# Interface Mutations in a Nanobody Against an Antibiotic Biosynthesis Monooxygenase

The target was an antibiotic biosynthesis monooxygenase from the Terrabacteria group, possibly one domain of the full protein. The site was a largely helical surface, bordered by a strand and loops.

Target sequence: MIKLKEREAPVIAVVAKIKAKKGEEGKVEKALRGVIPKVREEEGTLAYNLHRSQNDKCLFMVYEKYSDMNAFMAHGSTPYLKEMFDVILPLLDGSLEIEMYDELV

Starting nanobody: EVQLVESGGGLVQPGRSLTLSCAASGFDIGDYYMGWYRQAPGKQRELVAAISFLTALYADSVKGRFTISRDNAKNSIYLQMNSLRPEDTALYYCARIDFDGGKSSTVWGQGTQVTVSS

Predicted complex (target, then binder):
């Protein structure tokens, strides 16, 4: 008898790219830093790391990991994340770019 | 009182398009994940698409064919359904997805029927 195994839900990795308008990069970085302690307390948020591009001081990248899709959605539903994005969205050059990945290894 | 009212369902031929609408009242949709679920007869309700201020998410079966969108000024979400197939036949529900301590719960609308048949 072949036993059918339930597929394990993959860890979700997320790359968010955030480009500040010229001269606004300090305000954007401050706001992004401000949520990190709260985000790291979230159940199901496995990583949340802020980076700045070596070639463009206005370009930030957040590397994120979540235990499953529900964890990602729960993160996106927090009031402190909404408040942070209300601050930074008018300061961005272009739109927020998000790409999501299934973790393979 | 939280209310979600779906509209736009109907009978359509395979390969055609349909737009579903959901008007929300009693809360600001901009503060929540909002979603569309569907339930075919004898099956469990499944997530079709969800949207927040960050991004939209889709079930694998509808990626590239369905698009969720929202209009905060009208406090409404929409589901554009293209290239419809008979297996898309279901009762479609608008939903607000609540999270408390990582656990989700859902507020449902009444549903709107979509039937894809020749």

Every structure and binding outcome described here was computed rather than measured. Residues are numbered sequentially along each chain, not by an antibody scheme.

In the starting design, Y33 of CDR1 lay against target M73 and G76. From CDR2, F53, L54, T55 and L57 covered target M69, F72, M73, K82, F85, I98 and M100. In CDR3, I97 and F99 met target M73, with F99 also reaching target A74 and S77. Each variant was made from, and compared with, the best design so far, called the template.

## 1. L54I

Versus the template, the L54I variant was predicted to be about as good a binder. In CDR2, L54 had touched target F85 and I98, whereas isoleucine reached only F85. Keeping a hydrophobic side chain of the same size apparently mattered more than the I98 contact. The template was unchanged.

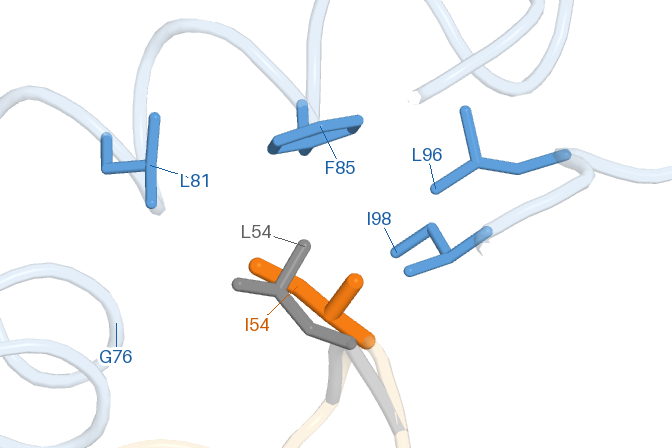
L54I, with the old side chain in gray, the new one in orange, and target residues including F85, L96 and I98 in blue. These views use one predicted model apiece and draw its polar contacts as dashes; the text follows the consensus of the predictions, so the two can differ.

## 2. L57Y

L57Y was computed to be unfavorable for binding. This CDR2 leucine had nestled among target M69, F72, M73 and M100, and with tyrosine the nanobody could not be placed reliably. A larger ring with a polar hydroxyl probably fitted this nonpolar patch poorly. Leucine was retained.

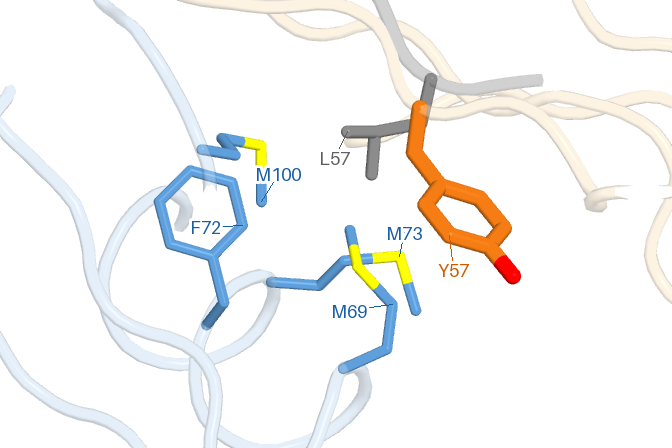
L57Y beside target M69, F72, M73 and M100.

## 3. Y33R

Variant Y33R, modelled against the target, showed a large loss in affinity. The CDR1 tyrosine had rested on target M73 and G76, but arginine gave no dependable complex. A flexible, charged side chain was presumably a poor substitute for a ring on this uncharged stretch of helix. The mutation was dropped.

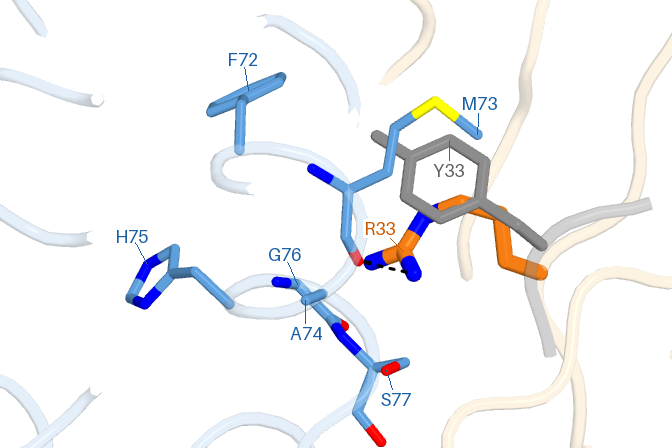
Y33R beside target residues F72 through S77.

## 4. A50K+F53I

The predicted effect of A50K+F53I on binding was strongly negative. In CDR2, A50 had grazed target M73, while F53 had leaned on target K82 and F85. The variant had no well-defined binding mode. Lysine may have crowded the interface, or the ring may have been missed, but these effects could not be separated. Neither mutation was kept.

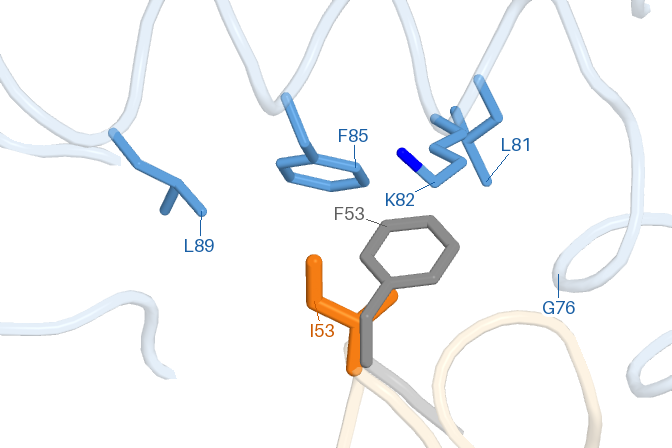
F53I near target L81, K82 and F85.

## 5. S52N

The expected effect of S52N on affinity was highly beneficial. The CDR2 serine had made no consistent contact, whereas asparagine formed a hydrogen bond to the backbone of target G76. Binder L54 also gained contact with target L96. Glycine leaves its backbone relatively accessible, and the longer amide side chain probably spanned a gap that serine could not. This variant became the template.

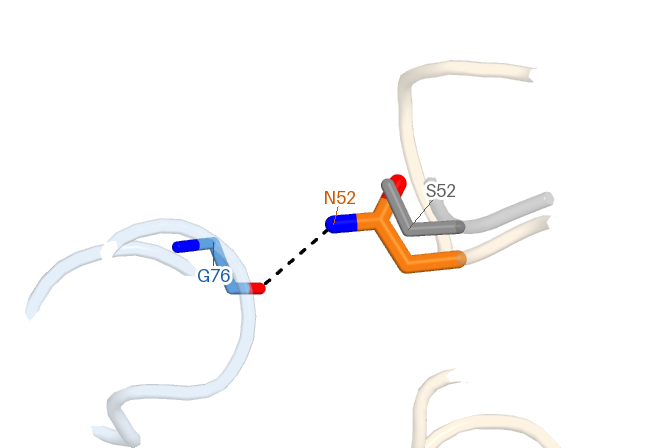
S52N beside target G76.

## 6. F99I

Following F99I, the target was predicted to be bound less well than by the template. In CDR3, F99 had covered target M73, A74 and S77. Isoleucine lost S77, although binder I97 gained contact with target M73. The shorter, branched side chain seemed unable to cover as much helix as the ring. Phenylalanine stayed.

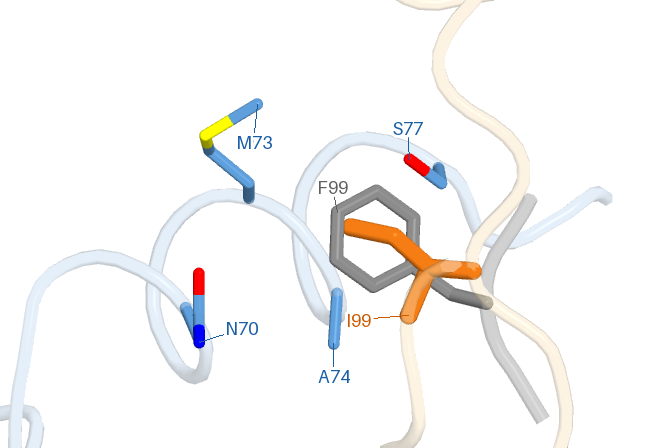
F99I near target M73, A74 and S77.

## 7. F53H

Compared with the template, F53H was modelled as the weaker binder. F53 had pressed against target L81, K82 and F85, but histidine held no lasting contact. Binder Y33 and N52 both lost their hold on target G76, and binder D60 came near the like-charged target D102. The smaller, more polar ring may have let the whole interface shift. It was not adopted.

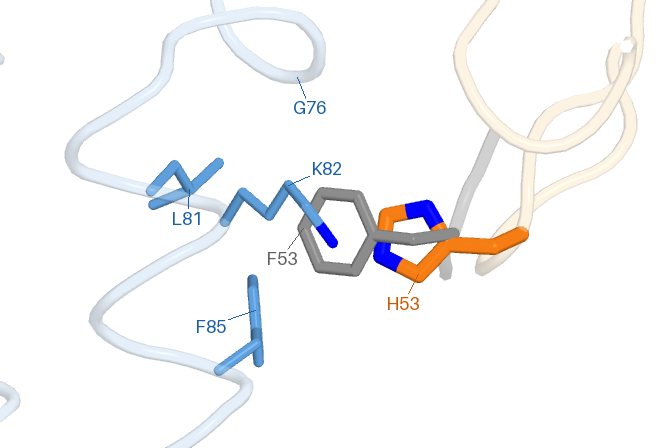
F53H with target G76, L81, K82 and F85.

## 8. F53E

F53E was predicted to be unfavorable for binding. Glutamate gave up the ring's contacts and formed no salt bridge with target K82. Binder Y33 and N52 again let go of target G76, L54 lost target I98, and D60 approached target D102. New contacts from L47 to target M69 and from T55 to target I98 apparently did not compensate. Position 53 seemed to need a broad packing surface more than a complementary charge, and F53 remained.

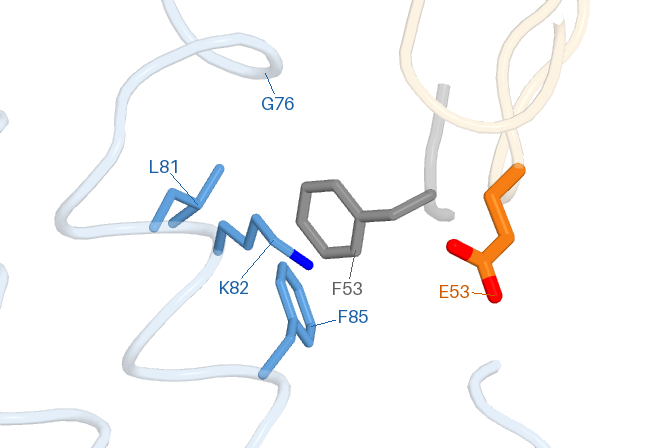
F53E with target G76, L81, K82 and F85.

## 9. F99L+K103N

Variant F99L+K103N showed a computed loss in affinity. Like isoleucine, leucine at position 99 kept target M73 and A74 but missed S77. Position 103, also in CDR3, had no stable contact before or after. Removal of the ring was therefore the likelier cause, although neither mutation was tested alone. Both were discarded.

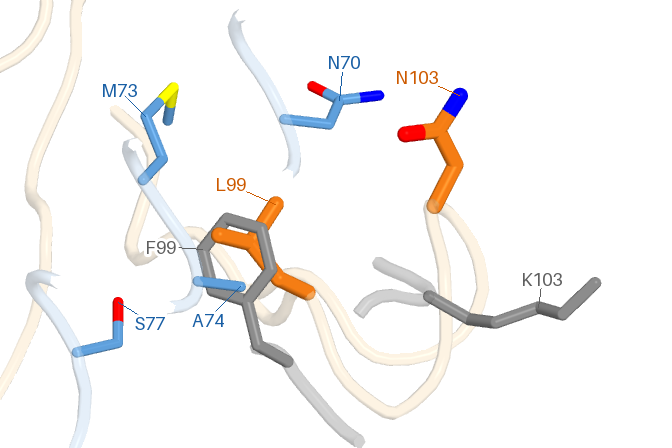
F99L+K103N with target N70, M73, A74 and S77.

## 10. N52L+T55K

The modelled effect of N52L+T55K on binding was strongly negative. N52 had bonded to the backbone of target G76, and T55 had touched target F72. No credible complex emerged after these CDR2 mutations. Leucine lacks the amide needed for that hydrogen bond, and lysine would bring a charge to a nonpolar surface, so either could have contributed. The template stood.

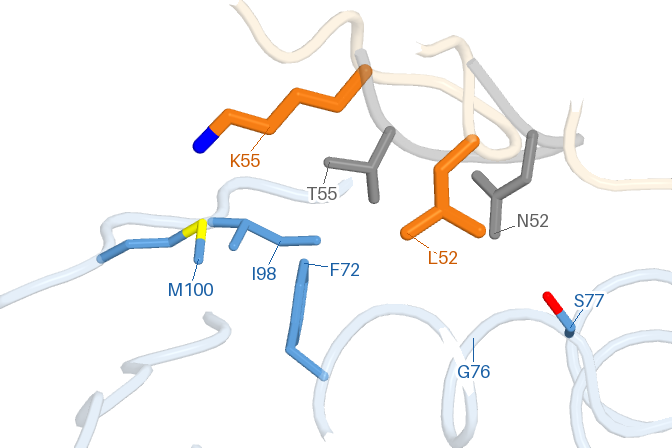
N52L+T55K with target F72, G76, I98 and M100.

## 11. L57I

Essentially no effect on affinity was expected from L57I. Isoleucine preserved leucine's contacts with target M69, F72, M73 and M100. Taken with L57Y, this suggested that the patch accepted either branching pattern in a medium-sized aliphatic side chain more readily than a polar ring. The template kept leucine.

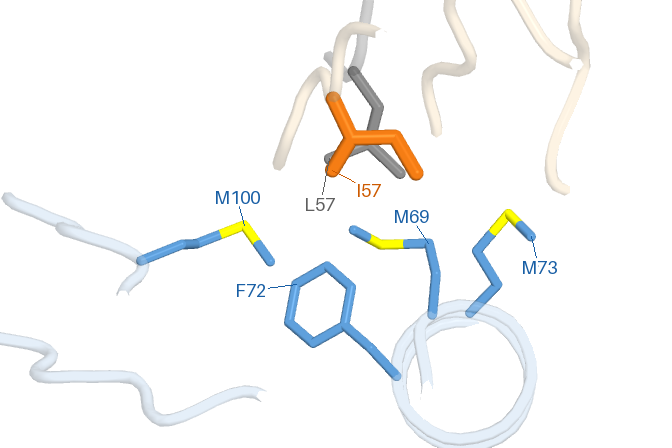
L57I among target M69, F72, M73 and M100.

## 12. Y33R+A50Y

Following Y33R+A50Y, the target was predicted to be bound far worse than by the template. Y33 had lain on target M73 and G76, with A50 just brushing M73, and the variant's placement was uncertain. Y33R alone had behaved similarly in the starting design, so it may have been sufficient here. A50Y offered no rescue, and both were set aside.

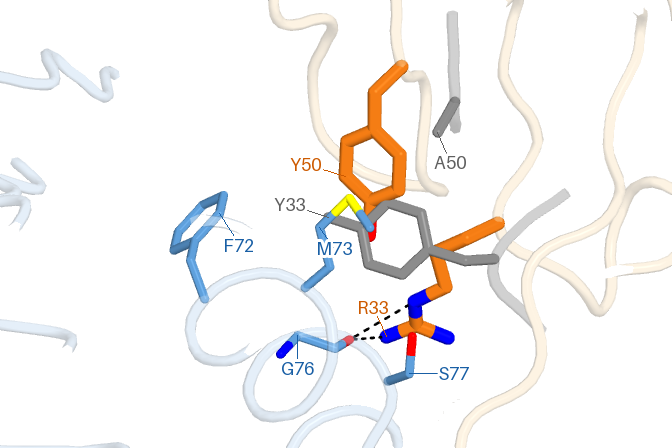
Y33R+A50Y near target F72, M73, G76 and S77.

## 13. N52P+S104E

Relative to the template, N52P+S104E was expected to be a much weaker binder. N52 had supplied the hydrogen bond to target G76, while S104 in CDR3 had skimmed target N70. No trustworthy binding geometry remained. Proline cannot make that bond and might have distorted CDR2, though the added charge could also have played a part. Neither was carried forward.

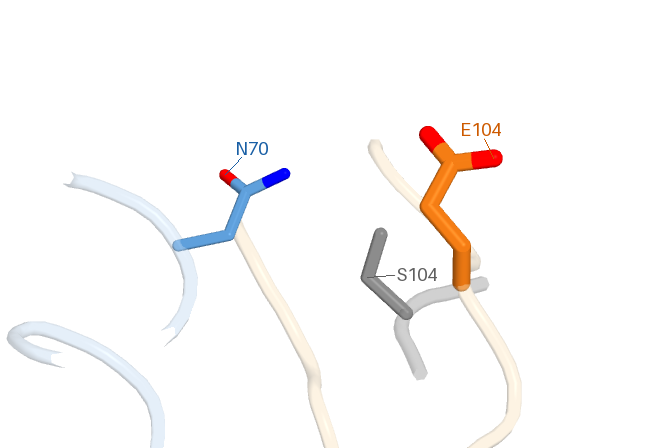
S104E near target N70.

## 14. L54N+S104D

L54N+S104D was computed to be highly unfavorable for binding. L54 had packed against target F85, L96 and I98, whereas asparagine only brushed these and target L89. Aspartate at 104 lost the faint contact with target N70.

Elsewhere, binder T55, L57 and F99 lost target F72, M69 and M73, respectively, although Y33 gained a backbone hydrogen bond to target S77 and I97 met target M73. A polar amide on a hydrophobic patch plausibly loosened the fit, but S104D could not be excluded. The template was retained.

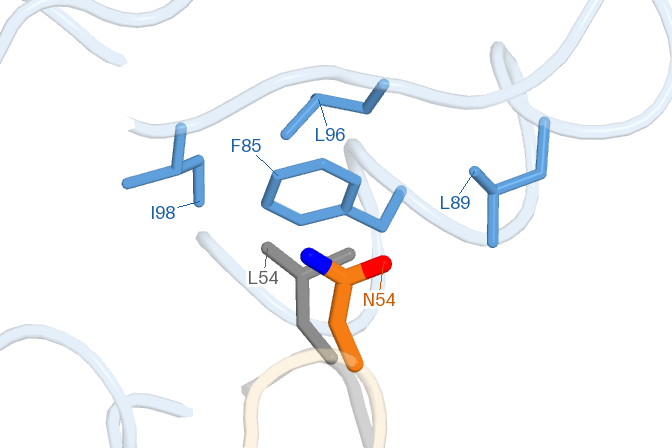
L54N with target F85, L89, L96 and I98.

## 15. Y33L+F99N

Variant Y33L+F99N gave a large predicted loss in affinity. Y33 had covered target M73 and G76, and F99 had covered target M73, A74 and S77. Without them, the nanobody found no convincing position. Removing both rings probably stripped away much of the packing around M73, though the share of each was unknown. The variant was discarded.

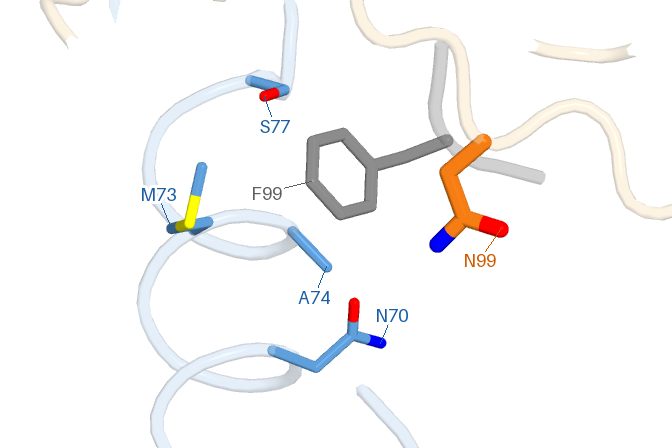
F99N, laid onto the earlier design's pose, with target N70, M73, A74 and S77.

## 16. G30D+F53Y

The computed effect of G30D+F53Y on binding was positive. G30 in CDR1 had scarcely reached target K82, whereas aspartate lay against it and formed a salt bridge. Tyrosine at 53 kept the packing on target K82 and F85, lost that on L81, and added a hydrogen bond to the K82 backbone. Pairing the lysine's charge while keeping a large ring beside it may explain the gain, though neither mutation was isolated. This variant became the template.

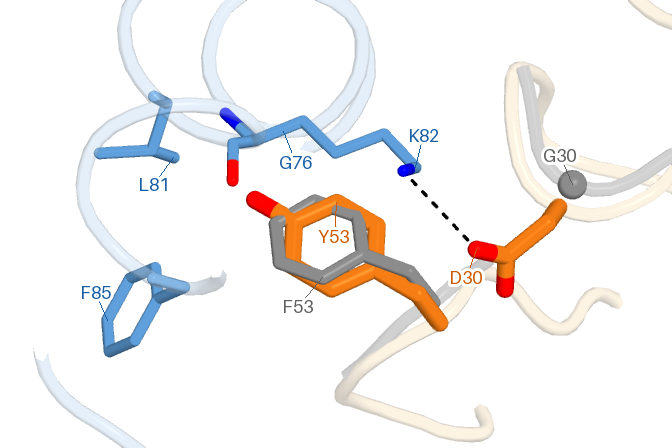
G30D+F53Y with target L81, K82 and F85.

## 17. Y53F+T55V

No appreciable effect on affinity was expected from Y53F+T55V. Phenylalanine gave up the hydrogen bond to target K82 and regained contact with target L81. Valine at 55 kept target F72 and added I98, while the backbone of binder G102 bonded to target N70. Either the tyrosine hydroxyl mattered little or the new contacts offset its loss. The template kept Y53 and T55.

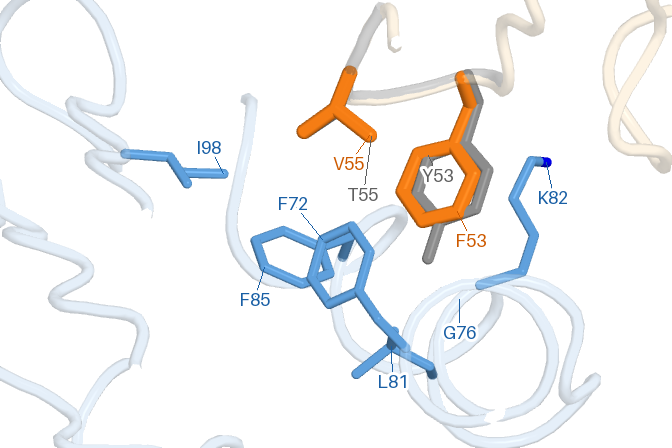
Y53F+T55V with target F72, L81, K82, F85 and I98.

## 18. Y33W+G102T

Following Y33W+G102T, the target was predicted to be bound better than by the template. Where tyrosine had touched target M73 and G76, tryptophan spread over F72, M73 and S77 and hydrogen-bonded to the M73 backbone. In CDR3, G102 had lacked a steady partner, whereas threonine contacted target A71 and bonded through its backbone to target N70. Binder Y53 also gained a hydrogen bond to the backbone of target L81.

The indole's broad face and NH donor, and threonine's added surface, could each have helped. Both mutations were carried forward.

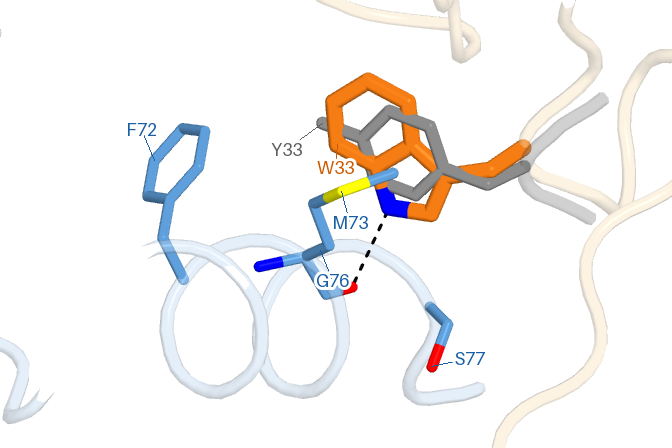
Y33W with target F72, M73, G76 and S77.

## The final design

The best design overall was G30D+Y33W+S52N+F53Y+G102T. It was predicted to bind far better than the starting nanobody, and its interface was modelled with confidence.

Final sequence: EVQLVESGGGLVQPGRSLTLSCAASGFDIDDYWMGWYRQAPGKQRELVAAINYLTALYADSVKGRFTISRDNAKNSIYLQMNSLRPEDTALYYCARIDFDGTKSSTVWGQGTQVTVSS

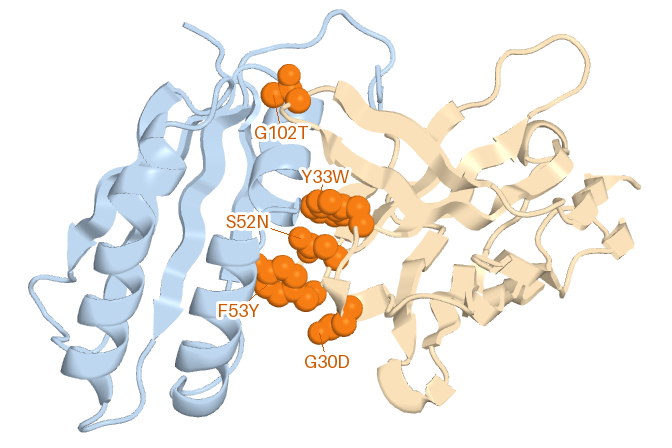
The whole final complex, with the target in pale blue, the binder in pale orange, and side chains that differ from the start as orange spheres.

## What this target wants from a binder

The predictions favored large aromatic side chains around target M73: tryptophan or tyrosine at binder position 33 and phenylalanine at 99. They also favored phenylalanine or tyrosine at 53, against target K82 and F85. Leucine and isoleucine served about equally at 54, beside target F85, and at 57, among target M69, F72, M73 and M100.

Around this packing, the predictions favored well-placed polar groups. The clearest case was asparagine at 52, bonded to the backbone of target G76. Aspartate at 30, which joined binder D31 in pairing with target K82, and threonine at 102, beside target N70 and A71, each belonged to an improved double mutant.

The predictions argued against arginine at 33, histidine or glutamate at 53, tyrosine at 57 and smaller side chains at 99. Variants that replaced N52, enlarged A50, or put asparagine at 54 or lysine at 55 also fared much worse, although each carried a second mutation. Overall, the favored binder kept its hydrophobic contacts intact, kept charge away from them, and added hydrogen bonds to the target's helical backbone.